Fitting a nanobody to a loop-rich patch on a bacterial hydrolase

How can a binder grip a surface that mixes exposed backbone, charged side chains and small nonpolar patches? That is the problem posed by this site on a hydrolase from Pseudomonadota, formed largely by two helix ends and neighboring loops. All structures and binding outcomes here are computed predictions, and none has been measured in an experiment.

Target sequence: MRTGTDIDRNIEDASALIREAARRGAQFIATPETTALMELGAKRLFANIVAEEEDRALKAFQGLASELGVHLLIGSLAVKVADNKAANRSFLLSPEGEITARYDKIHMFDVDLGNGEAYRESKNYQAGEKSILGDLPWGRLGMTVCYDLRFPHLYRQLAHGGAGYLTVPSAFTKPTGEAHWHVLMRARAIETGCFVFAPAQGGTHENGRETFGHSLIIDPWGDILAEAGTDPCVILAEIDPAKIEDARGRIPSLTHDRAIIAPDTPTDV

Starting nanobody: DVQLQESGGGLVQAGGSLRLSCAASGSVSSFHVMGWWRQAPGKEREFVARIPKTGGTILADSVKGRFTISIDSAENTLALQMNRLKPEDTAVYYCFAISKRQYWGQGTQVTVSS

A model of the two together, with the target as the first chain:
């Protein structure tokens, strides 16, 4: 996707891609981070967002999941939780249009890339506190968002909680995407023995922000099953749940945790 | 303990019609969605059609205008009406249903001769 600043147009564009995926037989559909609105400025962000109960993008996608008879993961929406705070919230929707799981992004994207790009997500967004598993007919889904990818202990906790699938809806910057996207996504799949669904924002957005794209579907062995370019499109893969047990049976590292004593603090630096 | 049983497959000449049925051991009203997939020899499974609980229908582009999916609640069955059949419609056709889990039938062979 290439999400802009007009919520109604973004709903239409996302809905068209979701309908295409459903016509191609998708039973589980995931959209990128910030599915309905991409704004960087606090004033414009808070002028456009509402509480979850009033969010028209959420209502539209609940209706769409019901109409199409699919499980739909909304990568995230910015939902108002206080006068000057939003949550970066991911939603799992049932084929009846019910919200079956919610995840608030835990790790805030506070970075300075050194190229004039800087982000302070924590300025406007409240961090989540809880890891979330959603239920799917094929197993349990570990829900994460974008920057969470850099925190492997979250993914290990989700896998220990019974996840066979992970979502990482994202809006990665182009420089960090080129350097880190593929290796980190494959590593998380390999380490957990999970399928990874990484729907991504791509290209140059209306607000001038550039995102990496390259949506990925990765199997538990770390093989890329499908990859997109930078333009808005649908990618699909057939998922064989047996690959989870096969990968974990061959490399059962999830069962091999040991307590690790922290290193001694250096006496002289 | 849901069981799905397909019937109505067979051999038909190109341009002909077949009607597939899928009998369910549980109530069809208990599923979020029901539908059909197919698999030709040596190919990946292909989506054919689904009918969500709301009664709308979604068909694959390859069968749109030729196939119709329906539920008969009184007989507790799912049906697929296949018209203007082509040799490329030759496949094993599987009924599926989704609730908390996904359920599959055993499949029924459809063969379309040229």
């Amino acid at each position: 996707m290439r999400t802009g600043t007009d919520i109604d147009r973004n709903i239409e564009d996302a809905s068209a891609l979701i309908r295409e995926a459903a016509r191609r037989g998708a039973q589980f559909i995931a959209t990128p981070e910030t599915t309905a609105l991409m704004e960087l400025g606090a004033k414009r962000l808070f002028a456009n967002i509402v509480a979850e109960e009033e969010d028209r993008a959420l209502k539209a996608f609940q209706g769409l999941a019901s109409e199409l008879g699919v499980h739909l993961l909304i990568g995230s929406l910015a939902v108002k939780v206080a006068d000057n705070k939003a949550a970066n919230r991911s939603f799992l929707l049932s084929p009846e249009g019910e919200i079956t799981a919610r995840y608030d992004k835990i790790h805030m994207f506070d970075v300075d890339l050194g190229n004039g790009e800087a982000y302070r997500e924590s300025k406007n967004y409240q961090a989540g506190e809880k890891s979330i598993l959603g239920d799917l007919p094929w197993g349990r889904l570990g829900m994460t968002v974008c920057y969470d990818l850099r925190f492997p202990h979250l993914y290990r906790q989700l896998a220990h909680g019974g996840a066979g699938y992970l979502t990482v809806p994202s809006a990665f910057t182009k420089p960090t995407g080129e350097a880190h996207w593929h290796v980190l996504m494959r590593a998380r799949a390999i380490e957990t023995g999970c399928f990874v669904f990484a729907p991504a924002q791509g290209g140059t957005h209306e607000n001038g922000r550039e995102t990496f794209g390259h949506s990925l579907i990765i199997d538990p062995w770390g093989d890329i099953l499908a990859e997109a370019g930078t333009d808005p499109c649908v990618i699909l893969a057939e998922i064989d749940p047996a690959k989870i047990e096969d990968a974990r049976g061959r490399i059962p590292s999830l069962t091999h945790d040991r307590a690790i004593i922290a290193p001694d603090t250096p006496t002289d630096v | 303990d849901v069981q799905l049983q397909e019937s109505g497959g067979g051999l038909v000449q190109a341009g002909g019609s077949l009607r597939l049925s899928c009998a369910a051991s549980g109530s069809v009203s208990s599923f979020h969605v029901m539908g059909w997939w197919r698999q030709a020899p040596g190919k990946e499974r292909e989506f054919v059609a689904r009918i969500p609980k709301t009664g709308g229908t979604i068909l694959a582009d390859s069968v749109k205008g030729r196939f119709t999916i329906s539920i008969d609640s009184a007989e507790n069955t799912l049906a697929l009406q296949m018209n203007r059949l082509k040799p490329e419609d030759t496949a094993v056709y599987y009924c599926f249903a989704i609730s908390k889990r996904q359920y599959w039938g055993q499949g029924t062979q459809v063969t379309v001769s040229s």

Residues are numbered sequentially along each chain, without an antibody numbering scheme. At the start, the nanobody's CDR1 loop meets target Pro95 and Glu96, CDR2 lies around target Leu68 and Gly69, and CDR3 reaches target Pro137 and Trp138. Its framework covers the stretch from target Arg23 to Gln27. Every swap is made in the current lead, the best nanobody so far, and judged against it.

1. Is the variant with glutamine in place of Arg50, lysine in place of Pro52 and methionine in place of Leu59 predicted to bind more strongly? Result: No, it appears to bind far more weakly. In the current lead, Arg50 hydrogen-bonds to the backbone of target Ala22, Ala26 and Leu68, Pro52 rests on target Gly69, and Leu59 grazes target Arg23. The variant cannot be placed reliably on the target. Arginine suits the exposed carbonyls at helix ends, which the shorter, neutral glutamine may fail to bridge, but any of the swaps could be responsible.

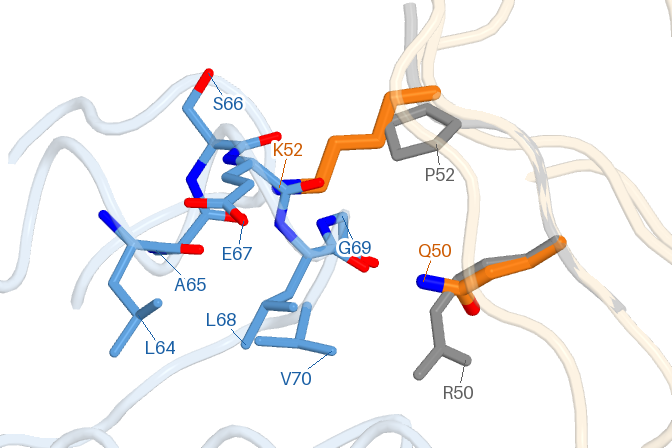
Glutamine in place of Arg50 and lysine in place of Pro52, overlaid on the earlier pose near target Leu68 and Gly69, with old side chains gray, new ones orange and target residues blue. Throughout, dashed lines are the polar contacts of just the one model drawn; a bond that most other predictions lack is treated as absent in the text.

2. Is arginine in place of Lys100 a neutral change for binding? Result: Yes, it is predicted to be about neutral, and lysine stays. Either side chain at this CDR3 position only brushes target Leu136 and Pro137. The swap preserves a long, positively charged residue at the edge of the interface, which probably explains why little changes.

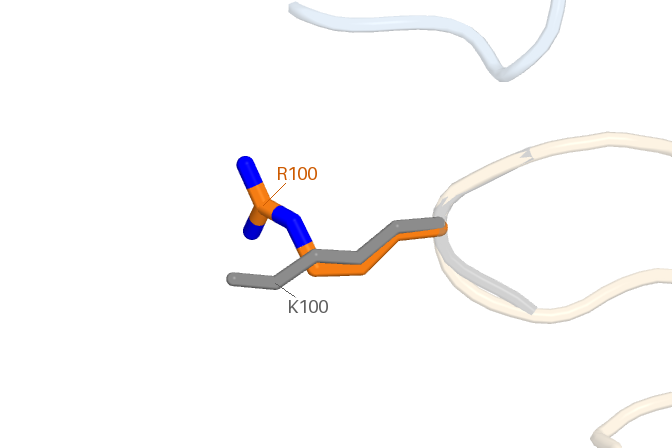
Arginine in place of Lys100, with no target residue close enough to be drawn.

3. Would asparagine in place of Lys53 hurt how this binder sticks to the target? Result: Yes, it is predicted to hurt, and the swap is dropped. Lys53 in CDR2 forms a salt bridge with target Glu96, whereas asparagine hardly reaches that residue. Losing both length and positive charge is the likely cost.

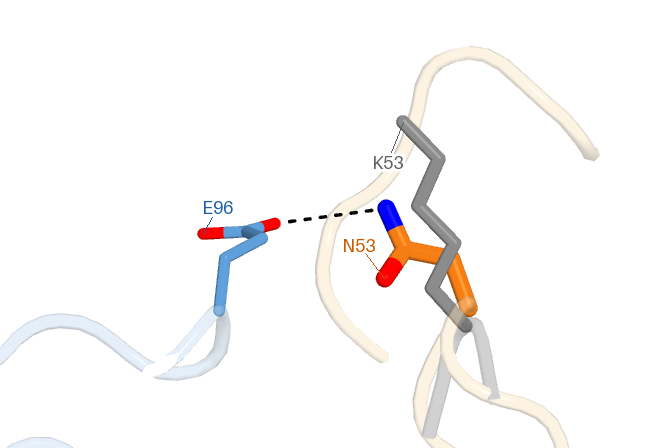
Asparagine in place of Lys53, shown with target Glu96.

4. Would serine in place of Thr54 be a step backward? Result: No, it is a predicted step forward, and this variant becomes the current lead. Thr54 in CDR2 makes only glancing contact with target Ser66, while the new serine hydrogen-bonds to that residue's backbone. Serine keeps threonine's hydroxyl without its methyl group, which may free the hydroxyl to turn toward the helix end.

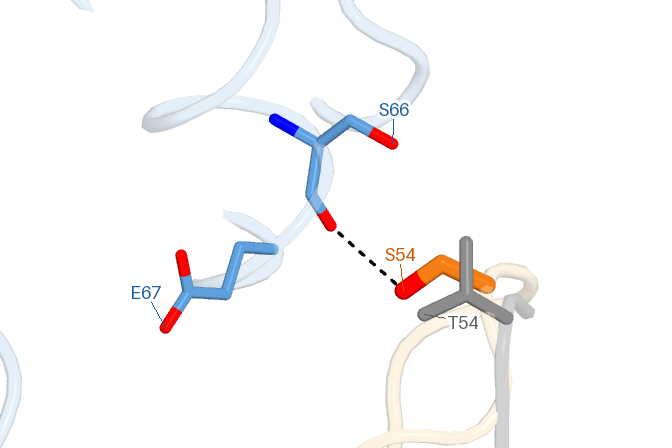
Serine in place of Thr54, shown with target Ser66 and Glu67.

5. Is stronger binding predicted with asparagine in place of His32, leucine in place of Ile58 and valine in place of Gln102? Result: No, modelled binding is far weaker. Beforehand, His32 lies against target Pro95 and Glu96 and hydrogen-bonds to the latter, Ile58 meets target Leu68, and Gln102 both leans on and hydrogen-bonds to target Trp138. Afterward, no dependable arrangement emerges. Valine's side chain cannot hydrogen-bond, but with all three CDRs altered, the loss cannot be assigned to one swap.

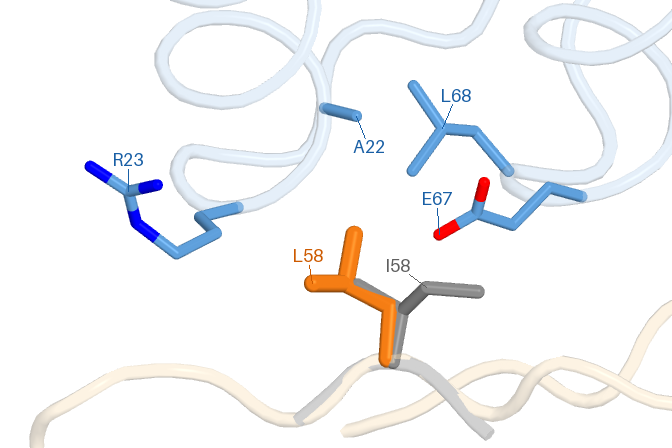
Leucine in place of Ile58, overlaid on the earlier pose near target Arg23 and Leu68.

6. Is phenylalanine in place of Ser54 neutral as far as binding goes? Result: No, it is predicted to be highly detrimental. Phenylalanine lacks the hydroxyl that serine offers to the backbone of target Ser66, and the nanobody's placement becomes uncertain. Given that serine also outperforms threonine, there may be too little room here for a ring.

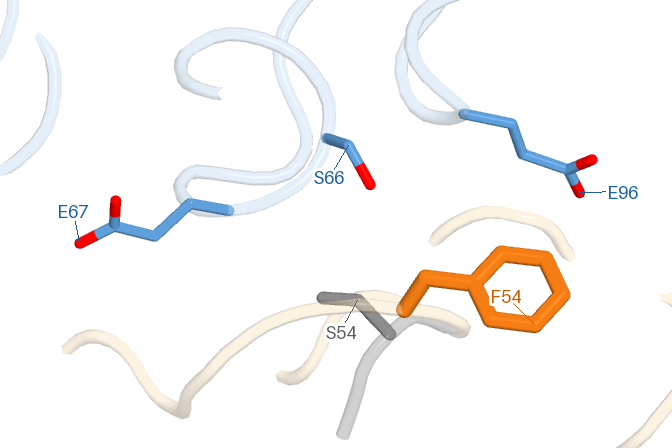
Phenylalanine in place of Ser54, overlaid on the earlier pose near target Ser66, Glu67 and Glu96.

7. Would leucine in place of Ile98, asparagine in place of Ser99 and lysine in place of Arg101 hurt binding? Result: Yes, they are predicted to hurt, so the current lead stands. Leucine sits against target Pro137 as isoleucine does, and binder positions 99 and 101 skim that proline both before and after. The binder's Gln102 even gains a hydrogen bond to target Gln27. The contacts do not explain why these CDR3 swaps fare worse.

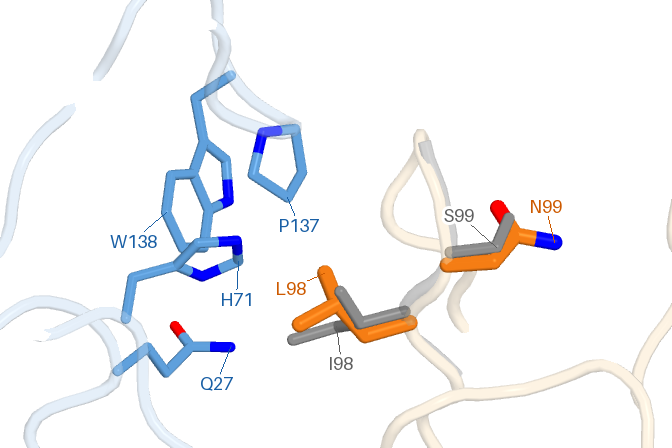
Leucine in place of Ile98 and asparagine in place of Ser99, shown with target Gln27, His71, Pro137 and Trp138.

8. Would serine in place of His32, asparagine in place of Gly56 and valine in place of Ile58 set this binder back? Result: No, they are computed to move it forward, and all three enter the current lead. Ser32 no longer presses against target Glu96, but keeps the hydrogen bond to it and the contact with target Pro95. Asn56 settles against target Glu67, where glycine has no steady contact, and Val58 still covers target Leu68. The binder's Arg50 also gains contact with target Gly69. Two smaller side chains may let the loops seat better while asparagine widens the interface, though no swap can be credited alone.

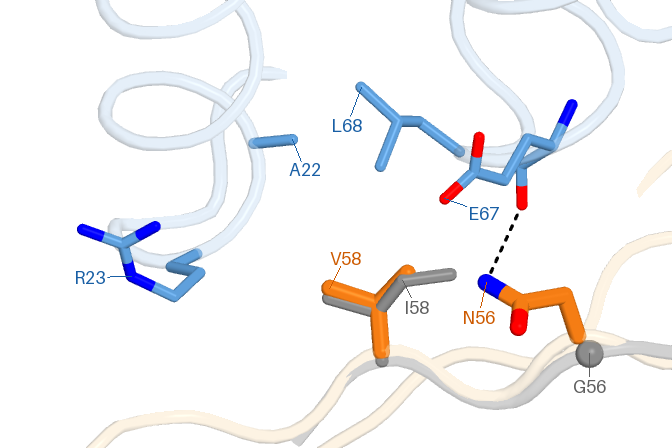
Valine in place of Ile58 and asparagine in place of Gly56, shown with target Glu67 and Leu68.

9. Is the variant with serine in place of Leu59, valine in place of Phe96 and aspartate in place of Ser99 predicted to bind more strongly? Result: No, it appears comparable and is not kept. Binder positions 59 and 99 still only graze target Arg23 and Pro137, respectively. Valine loses the faint contact of the binder's Phe96 with target Gln27, while framework Trp37 gains contact there. These swaps seem to disturb little that holds the complex together.

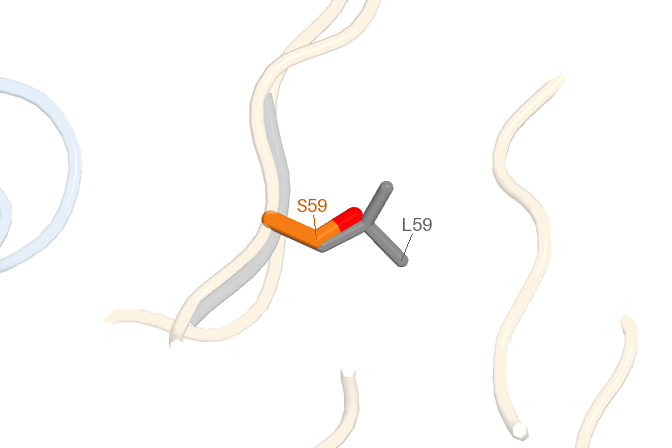
Serine in place of Leu59, with no target residue near enough to be drawn.

10. Are aspartate in place of Leu59, tryptophan in place of Lys100 and phenylalanine in place of Arg101 neutral together? Result: No, the predicted harm is large. The original residues only skirt the target, Leu59 at its Arg23 and the basic pair around its Pro137, yet the variant finds no convincing fit. Such light contacts do not explain the loss. Removing two positive charges and adding a negative one might matter, as might a change in CDR3 shape.

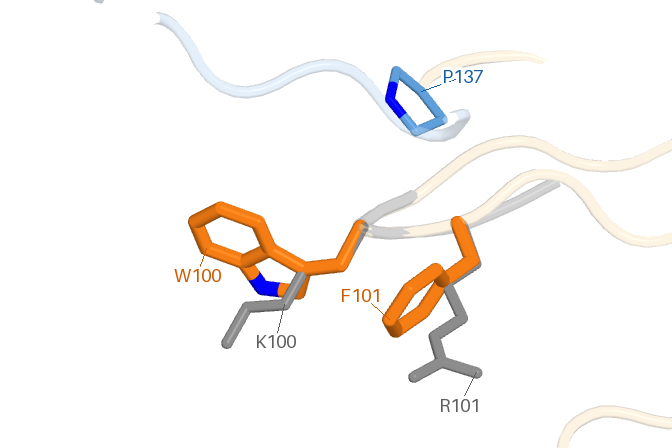
Phenylalanine in place of Arg101 and tryptophan in place of Lys100, shown with target Pro137.

11. Would isoleucine in place of Arg101 hurt the binder's hold? Result: Yes, it is predicted to hurt badly. Arg101 scarcely meets target Pro137, but this swap alone leaves the complex without a reliable geometry. Direct contact does not account for that. Arginine may support the loop's conformation or charge balance in a way that a branched, nonpolar residue cannot, and its removal may also contribute in trials 7 and 10.

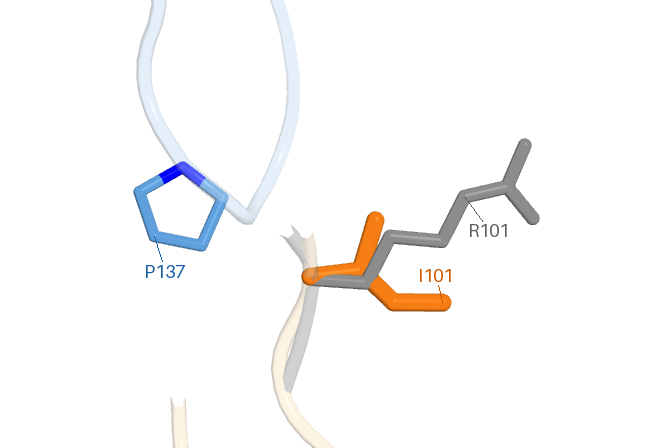
Isoleucine in place of Arg101, overlaid on the earlier pose near target Pro137.

12. Would arginine in place of Ser32, lysine in place of Asn56 and serine in place of Gln102 be a step backward? Result: Yes, predicted binding worsens sharply. In the current lead, Ser32 engages target Pro95 and Glu96, Asn56 meets target Glu67, and Gln102 holds target Trp138. The variant's position is too uncertain to assign contacts. Positive charges beside glutamates look attractive, but the long side chains may not fit, or serine may fall short of the tryptophan. This trial cannot separate those possibilities.

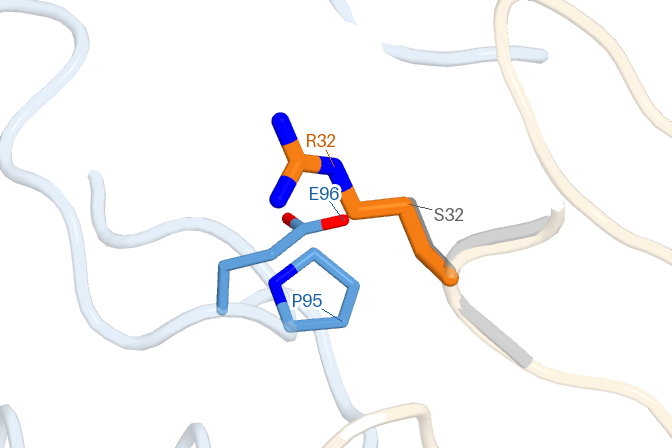
Arginine in place of Ser32, overlaid on the earlier pose near target Pro95 and Glu96.

13. Is tighter binding expected with histidine in place of Asn56, tyrosine in place of Val58 and arginine in place of Ile98? Result: No, computed binding is much weaker. The original residues rest against target Glu67, Leu68 and Pro137, respectively, whereas the variant has no trustworthy placement. All three replacements are larger, and arginine brings a charge to a nonpolar contact. Crowding or charge burial is plausible, but no single cause is isolated.

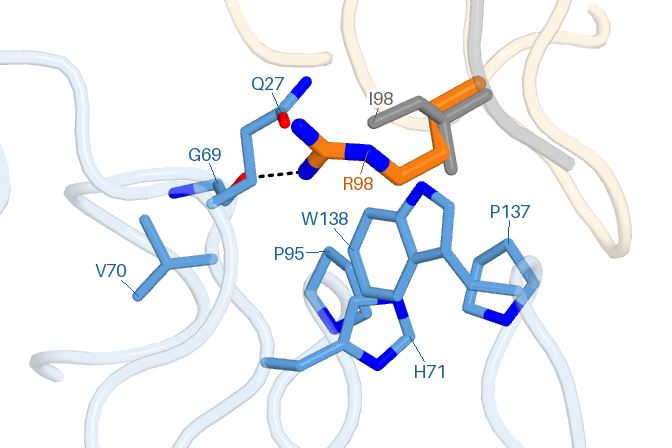
Arginine in place of Ile98, shown with target Gln27, His71, Pro137 and Trp138.

14. Is it neutral to put proline in place of Ser32, valine in place of Ser54 and leucine in place of Phe96? Result: No, it is predicted to be very detrimental. Pro32 touches target Glu96, but without serine's hydrogen bond or its contact with target Pro95. Val54 merely brushes target Ser66, losing the backbone hydrogen bond, and the binder's Asn56 loses its contact with target Glu67. Leu96 grazes target Gln27 just as phenylalanine does. The missing hydrogen bonds are a likely explanation, although the swaps are not tested separately.

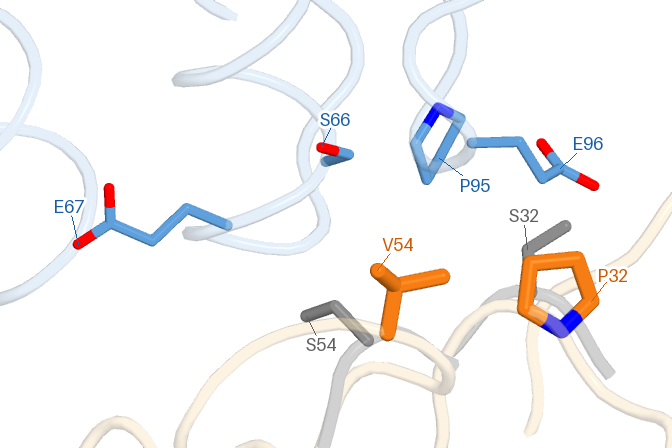
Proline in place of Ser32 and valine in place of Ser54, shown with target Ser66, Glu67, Pro95 and Glu96.

The best design overall comes from trial 8 and is predicted to bind far better than the start. It carries serine in place of His32, serine in place of Thr54, asparagine in place of Gly56 and valine in place of Ile58.

Final nanobody: DVQLQESGGGLVQAGGSLRLSCAASGSVSSFSVMGWWRQAPGKEREFVARIPKSGNTVLADSVKGRFTISIDSAENTLALQMNRLKPEDTAVYYCFAISKRQYWGQGTQVTVSS

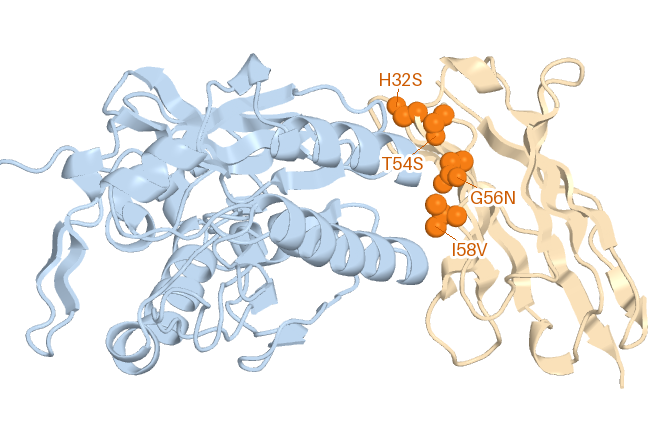
The whole final complex, with the target pale blue, the binder pale orange and side chains that differ from the start as orange spheres.

The predictions favor a binder that offers hydrogen bonds to the target's backbone around its helix ends, through a long-reaching Arg50 and a small Ser54. Serine at 54 is the only improvement traced to a single swap. They also favor compact, polar Ser32 beside target Pro95 and Glu96, Asn56 against target Glu67, and Gln102 against target Trp138, though that evidence comes from combined swaps.

The modelled nonpolar contacts use modest side chains: Val33 on target Gly69 and Pro95, Pro52 on target Gly69, Val58 on target Leu68, and Ile98 on target Pro137. In the unaltered framework, Trp37 and Phe47 cover the region around target Gly25, and Asp61 forms a salt bridge with target Arg23.

The predictions also favor keeping the binder's Arg101, despite its slight contact, and Lys53, although its early salt bridge is not among the final design's contacts. They disfavor a bulky ring at binder position 54, along with combinations that remove interface hydrogen bonds or put much larger side chains at positions 32, 58 and 98.